Scientist: A methionine on a helix of our target, holo-[acyl-carrier-protein] synthase from Bacillales, sits where the first and third binding loops of a nanobody meet.

The target sequence is MIEGTGIDVIEIERVEKAGKRLAERVLTDMERQEFERLEGRRRWEYLAGRYCVKEAYAKANGTGIGTNVSFQDITTVRSENGRPYLTVRREARRLHVSISHTHDLACAQVIIES

The starting nanobody is EVQLQASGGGLVQAGGSLRLSCAASGSFNKRYISAWYRQSPGKERELVAKSRNGIISYADSVKGRFTISNDAAKNTVDLQMNSLKPEDTAVYYCNAQVIVFTRGELILKNVWGQGTQVTVSS

A model of the two together, with the target as the first chain:
């Protein structure tokens, strides 16, 4: 049963302008390990994508990022097959995530299933 | 390479208790899921207890008798088994899904330990 859906879109240029300050606020310590190995366009695409995932989860859950769920509770990893997989602290429901970007935009969708 | 080792099995009389431990070796960032399964002869392996991001669940047959817990000091995931019954006789296996950082990426890996025999006598 689908309990919620969320989508978020952001301009990659906005993420780049916000720079490392945004990365410090949004990324978990584990995600920072990936971010720190990236450079140039890929770095800002990465940050934009992860930001979108976290906002999409918050929308799907019906809450904003805040006291119940923070950016630091949400980590995107990959399965051994390379597919994105979403982990959220204190979340046991099945989560589906998809991330895409163009040259200019990043987008993510999250579906929460029971 | 992450490896799991289950220990603590043995022979115990009905009504008794045992504590199983699942030790992890190797380098990983975080244990995302920890679980205990069991398999009796001629039956499918079944889930006994699971901890996912701190949310714990149990099979109906063991609720109230078994407790899964994390021992951060020993880096183990333990299964306390109380009020044991002959029906609990099985090989017990630990399982973990762990997050590792390798070749520049965060990867979720699924790892199984070798089994430990639990035998409950009447």
């Amino acid at each position: 049963m689908i309990e919620g859906t969320g989508i978020d879109v952001i301009e990659i240029e906005r993420v780049e302008k916000a720079g490392k300050r945004l990365a410090e606020r949004v990324l978990t310590d584990m995600e920072r390990q990936e971010f720190e190995r990236l450079e140039g366009r890929r770095r800002w695409e990465y940050l934009a994508g992860r930001y979108c995932v976290k906002e999409a989860y918050a929308k799907a859950n019906g809450t904003g990022i805040g006291t119940n769920v923070s950016f630091q509770d949400i980590t995107t990893v990959r399965s051994e097959n390379g597919r994105p997989y979403l982990t959220v602290r204190r979340e046991a429901r099945r989560l589906h995530v998809s991330i895409s970007h163009t040259h200019d935009l990043a987008c993510a969708q999250v579906i929460i299933e029971s | 390479e992450v490896q799991l080792q289950a220990s603590g099995g043995g022979l115990v009389q009905a009504g008794g208790s045992l504590r199983l431990s699942c030790a992890a070796s190797g380098s990983f960032n975080k244990r995302y899921i920890s679980a205990w399964y069991r398999q009796s002869p001629g039956k499918e392996r079944e889930l006994v207890a699971k901890s996912r991001n701190g949310i714990i669940s149990y099979a109906d047959s063991v609720k109230g008798r078994f407790t899964i817990s994390n021992d951060a000091a020993k880096n183990t995931v333990d299964l306390q088994m109380n009020s044991l019954k002959p029906e609990d006789t099985a090989v017990y296996y630990c399982n973990a899904q762990v997050i590792v950082f390798t070749r520049g990426e965060l990867i979720l890996k699924n790892v199984w330990g070798q089994g430990t025999q639990v035998t409950v006598s009447s």

How do they fit together?

Colleague: That is Met30, numbering each chain sequentially rather than by an antibody scheme. The binder surrounds it with Asn29 and Lys30 from CDR1, and Ile99 and Leu106 from CDR3. CDR3 also pairs with the backbone of target Arg78, while CDR2 lies along target Val88 to Ala92. All the structures and effects we discuss are computed predictions, untested by experiment.

Scientist: Let's call the best design at each point the template. What does Y32F+F101W do?

Colleague: It is predicted to bind far more weakly. In the template, binder Tyr32 rests on target Tyr85 and Thr87, and binder Phe101 on the target helix at Gln33, Glu34 and Arg37. The variant cannot be placed reliably, and either mutation could be responsible.

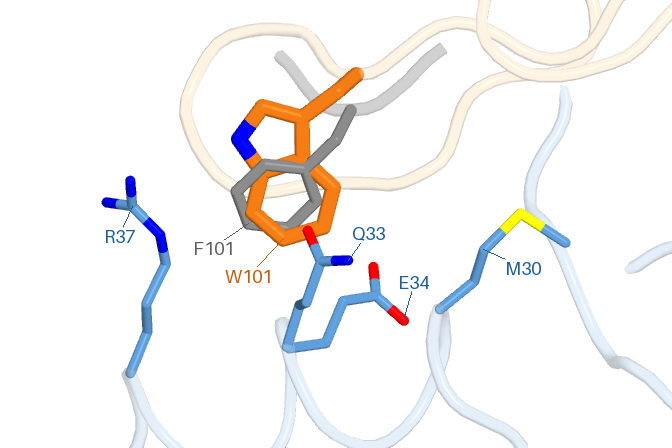
F101W near target Gln33, Glu34 and Arg37, with the old side chain gray, the new one orange and target residues blue. Throughout, dashed lines are the polar contacts of just the one model drawn; the discussion ignores those that don't recur across predictions.

Scientist: And R52N+L106V?

Colleague: That scores far below the template, with no dependable binding mode. Binder Arg52 originally touches target Ala92, while binder Leu106 nestles among target Met30, Glu31, Glu34 and Val77. Valine may be too short there, though its effect isn't isolated.

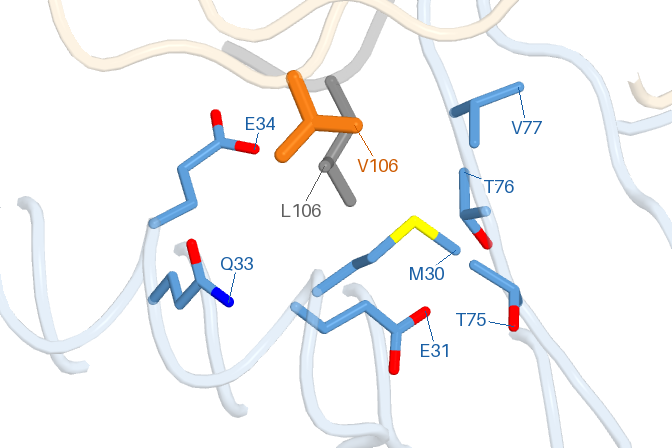
L106V beside target Met30, Glu31, Glu34 and Val77.

Scientist: What about R52K alone?

Colleague: It is predicted to bind more tightly and becomes the template. Lysine keeps the charge and the contact with target Ala92, adding a hydrogen bond to that residue's backbone. Binder Asn53 gains another to the backbone of target Glu91. Perhaps the slimmer tip lets CDR2 settle better.

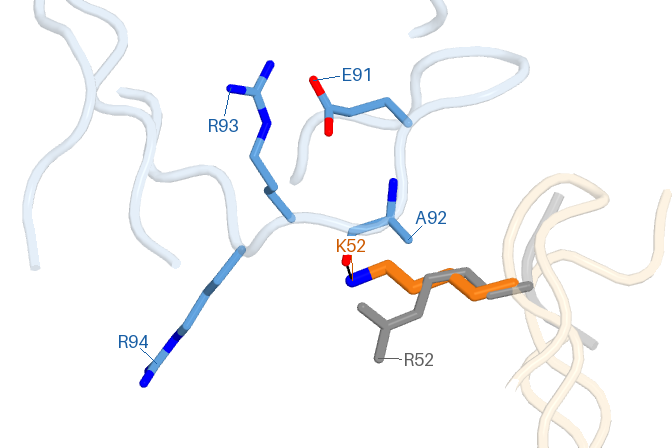
R52K beside target Glu91, Ala92 and Arg93.

Scientist: How does N53L+F101I fare?

Colleague: The predicted effect is strongly negative. Leucine still touches target Arg89, but its side chain cannot replace asparagine's hydrogen bonds to the target backbone at Val88 and Glu91. Isoleucine reaches only Gln33 on the target helix.

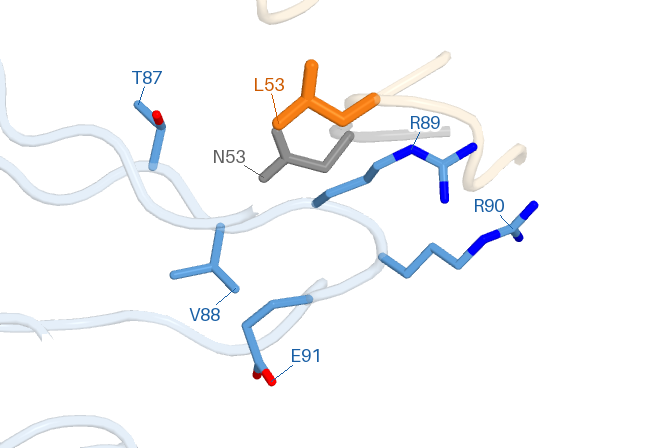
N53L beside target Val88, Arg89 and Glu91.

Scientist: And K30E+I55V?

Colleague: This variant scores above the template, so both mutations carry forward. Binder Glu30 leans on target Met30, as lysine did. Binder Val55 keeps target Arg90 and Ala92 but loses Glu91. A negative charge may suit this arginine-rich surface, but neither mutation can be credited alone.

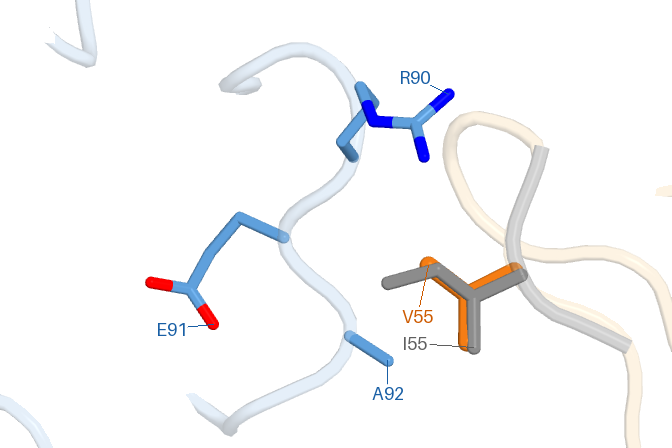
I55V beside target Arg90, Glu91 and Ala92.

Scientist: What does T102R do in CDR3?

Colleague: Predicted binding is about the same, so threonine stays. Neither side chain holds a steady contact with the target. A salt bridge appears between binder Glu30 and target Arg89, without evident benefit.

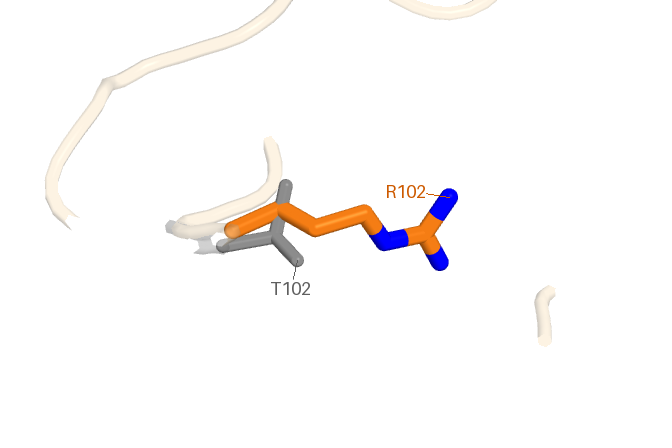
T102R, with no target residue close enough to draw.

Scientist: And F101Y+L106Y?

Colleague: The pair is expected to hurt. Binder Tyr101 trades helix packing for a hydrogen bond to target Arg37. Binder Tyr106 keeps target Met30 and bonds to Gln33, but loses Val77 and the backbone pairing with Arg78. The new polar contacts apparently don't repay the lost fit.

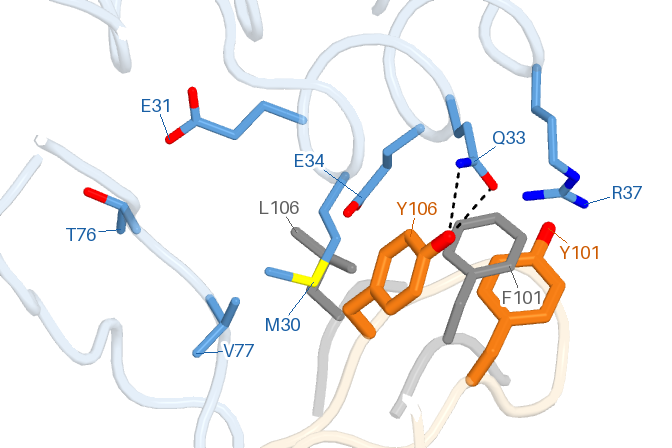
F101Y+L106Y beside target Met30, Gln33, Arg37 and Val77.

Scientist: What about F101I by itself?

Colleague: It scores below the template. Isoleucine keeps target Gln33 but loses Glu34 and Arg37, suggesting that the broad phenyl ring spans the carbon stems of those side chains better.

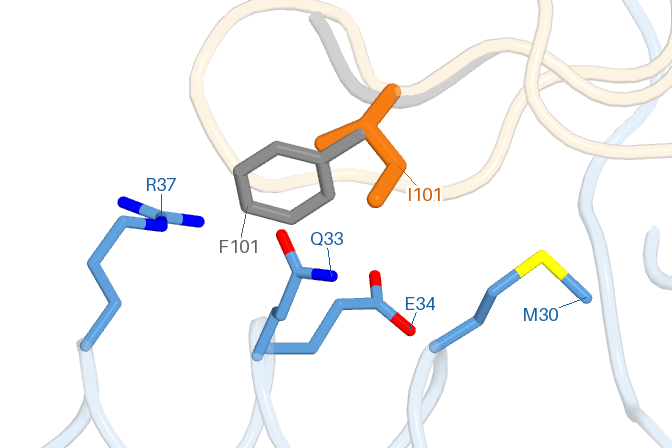
F101I beside target Gln33, Glu34 and Arg37.

Scientist: And the reversal, K52R?

Colleague: It is predicted to bind more weakly. Arginine hydrogen-bonds to the backbone of target Ala92 but no longer packs there, and binder Asn53 loses its packing against target Val88. Charge alone doesn't seem to decide this position.

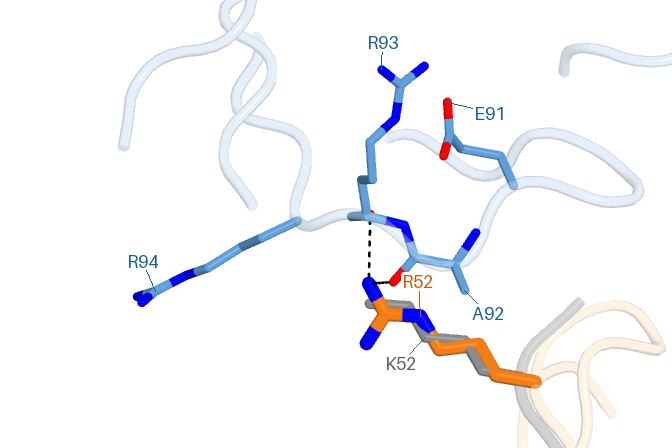
K52R beside target Glu91, Ala92 and Arg93.

Scientist: How about G104N+L106T?

Colleague: That is expected to hurt badly, and no reliable complex emerges. In the template, binder Gly104 only grazes target Glu34 and Arg37. Replacing it may strain CDR3, or small, polar threonine may poorly fill leucine's place beside target Met30 and Val77.

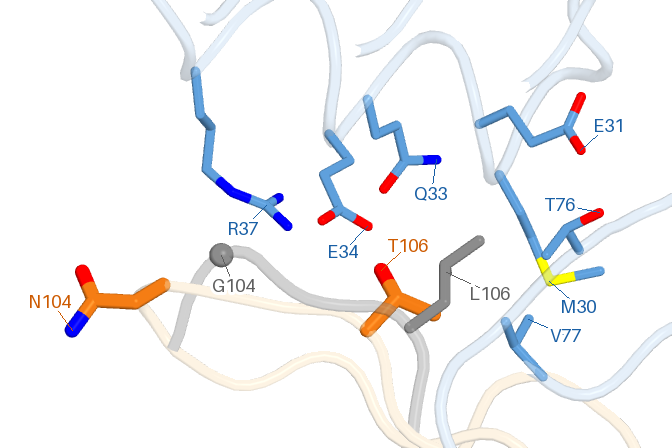
G104N+L106T beside target Met30, Glu34, Arg37 and Val77.

Scientist: And I99M+E105D?

Colleague: It scores far below the template. Binder Ile99 normally sits against target Met30 and Val77, while binder Glu105 now just brushes target Glu34 and Arg78. Both mutations look conservative, but with the variant's placement uncertain, contacts cannot explain the drop.

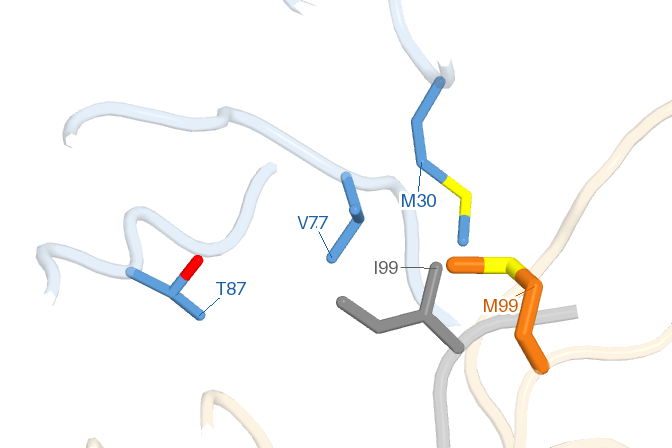
I99M beside target Met30, Val77 and Thr87.

Scientist: What happens with V55S+L106K?

Colleague: The predicted effect is strongly negative, leaving no trustworthy pose. Both mutations replace hydrophobic packing residues with polar ones, so contact could suffer at target Arg90 and Ala92, at Met30 and Val77, or at both patches.

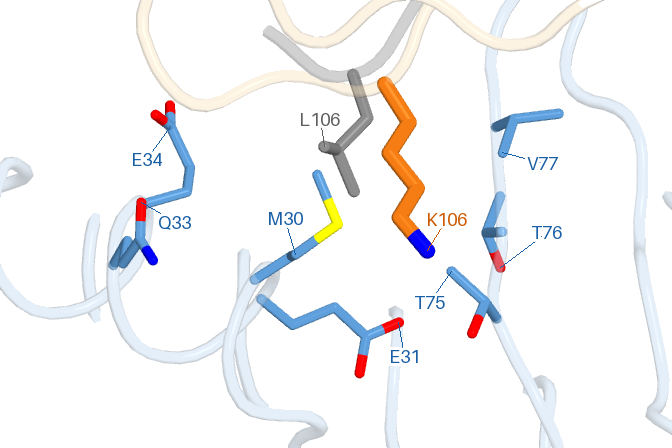
L106K beside target Met30, Glu34 and Val77.

Scientist: And N53S+L106K?

Colleague: This too is predicted to bind far more weakly, without a settled pose. Serine may not reach the target backbone as asparagine does. The shared lysine is suspect, despite nearby target Glu31 and Glu34, but neither variant isolates it.

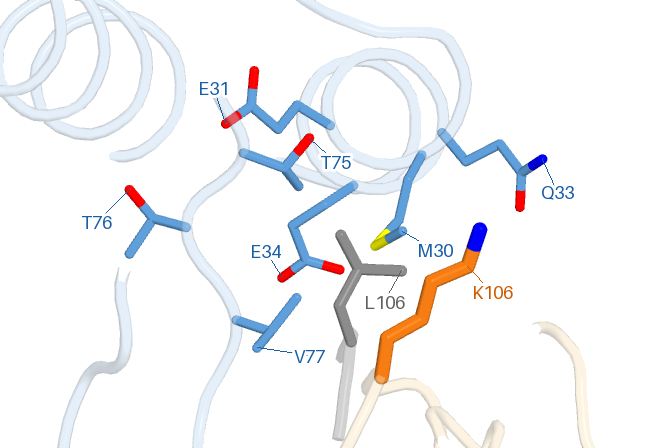
L106K beside target Met30, Glu31 and Glu34.

Scientist: What about F101P+G104Y?

Colleague: It is expected to hurt severely, and its placement is unresolved. Proline removes the ring covering target Gln33, Glu34 and Arg37, while tyrosine adds bulk where glycine skims the helix. Either could also distort CDR3.

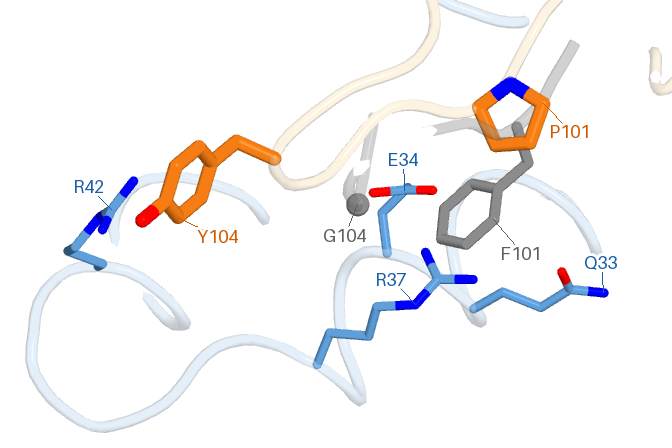
F101P+G104Y beside target Gln33, Glu34, Arg37 and Arg42.

Scientist: And V55A+F101L?

Colleague: That variant scores far below the template. Alanine loses target Arg90 and hardly reaches Ala92. Leucine, like isoleucine, retains only target Gln33. Both remain hydrophobic, so size and shape probably matter.

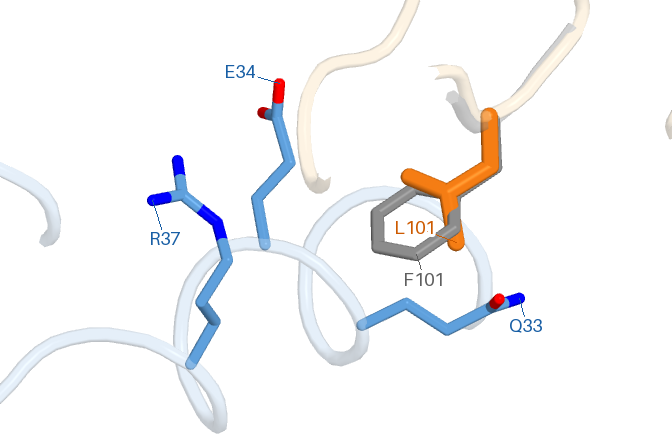
F101L beside target Gln33, Glu34 and Arg37.

Scientist: What does L106R do alone?

Colleague: Its predicted effect is large and negative. Arginine touches target Met30 and bonds to Gln33, but gives up Glu31, Glu34, Val77 and the Arg78 backbone pairing. Binder Phe101 also loses target Gln33 and Glu34, suggesting that a long, charged side chain here displaces the loop.

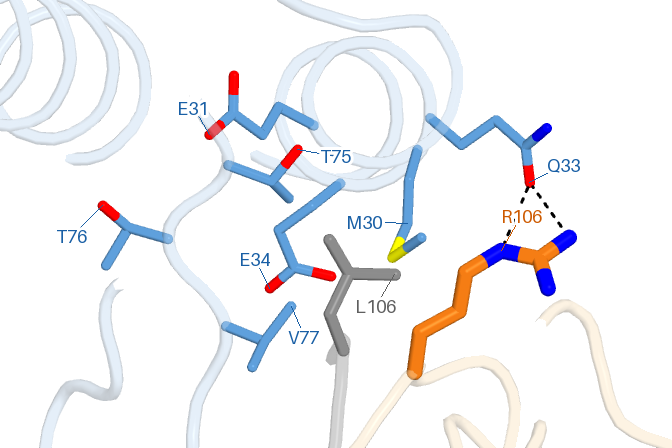
L106R beside target Met30, Gln33, Glu34 and Val77.

Scientist: How about N29L+Y32T in CDR1?

Colleague: It is predicted to bind more tightly and becomes the template. Binder Leu29 stays on target Met30 without asparagine's hydrogen bond to Gln33. Binder Thr32 keeps the contact with target Thr87, and binder Leu108 gains target Val77. Leucine may suit the greasy methionine better, though the mutations aren't separated.

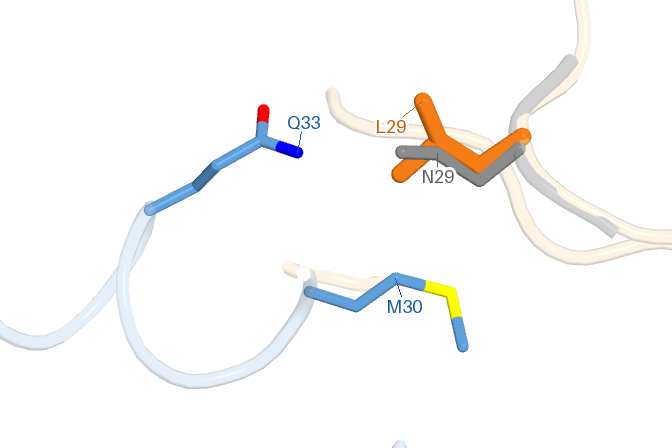
N29L beside target Met30 and Gln33.

Scientist: And T32N+G54P?

Colleague: Together they are expected to hurt greatly. Binder Asn32 only skims target Tyr85 and Thr87. Proline presses on target Arg90, which glycine merely brushed, but binder Lys52 and Asn53 lose their bonds to target Ala92 and Val88, respectively. Proline's rigidity may reshape CDR2.

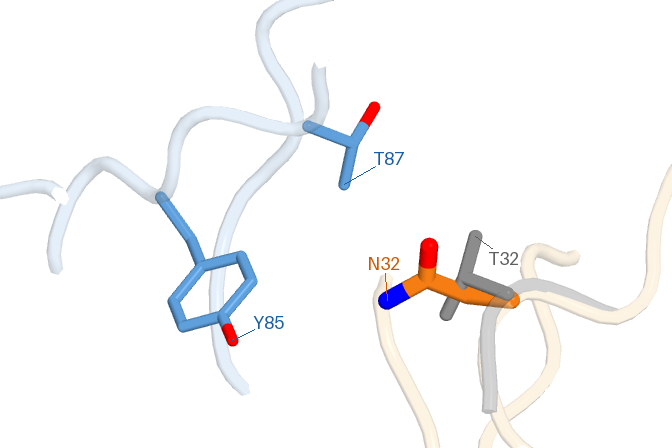
T32N beside target Tyr85 and Thr87.

Scientist: What about K109N in CDR3?

Colleague: It scores about level with the template, so lysine stays. The salt bridge to target Glu80 gives way to a glancing contact, suggesting that it contributes little.

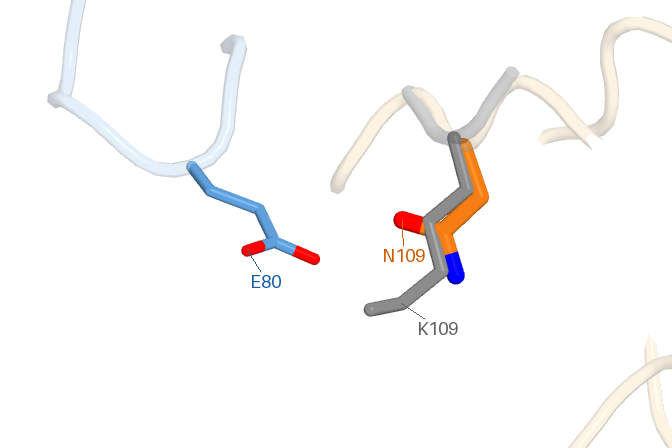
K109N beside target Glu80.

Scientist: Which design comes out best overall?

Colleague: The one carrying N29L+K30E+Y32T+R52K+I55V, which is predicted to bind far more tightly than the start.

Its sequence is EVQLQASGGGLVQAGGSLRLSCAASGSFLERTISAWYRQSPGKERELVAKSKNGVISYADSVKGRFTISNDAAKNTVDLQMNSLKPEDTAVYYCNAQVIVFTRGELILKNVWGQGTQVTVSS

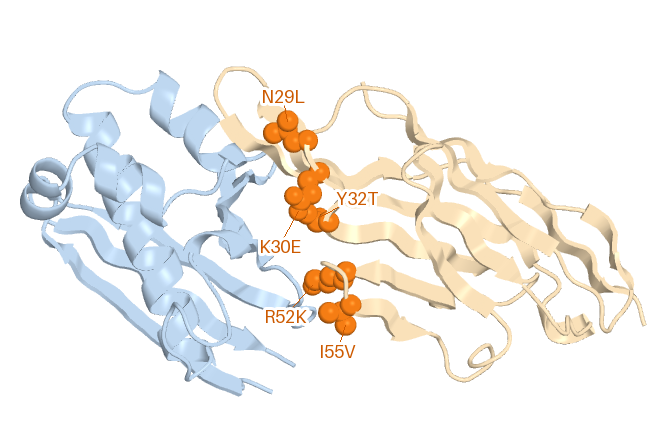
The final complex, with the target pale blue, the binder pale orange and side chains that differ from the start as orange spheres.

Scientist: So what does this target want from a binder?

Colleague: The predictions favor hydrophobic packing around target Met30 and Val77, supplied by binder Leu29, Ile99, Leu106 and Leu108, with the last two pairing with the backbone of target Arg78. They favor phenylalanine at binder position 101, spanning target Gln33, Glu34 and Arg37. In CDR2, they favor Lys52 and Asn53 hydrogen-bonding to the target backbone, with Val55 packing alongside. In CDR1, the best design has Glu30 forming a salt bridge with target Arg89 and Thr32 resting on target Thr87, although each arrives with a partner mutation.

Binder positions 102 and 109 tolerate the changes tried. The predictions argue against arginine at 52, aliphatic replacements at 101, and charged or bulky residues at 106. From paired mutations only, they also caution against shrinking binder Leu106 or Val55, or replacing the loop glycines at 54 and 104.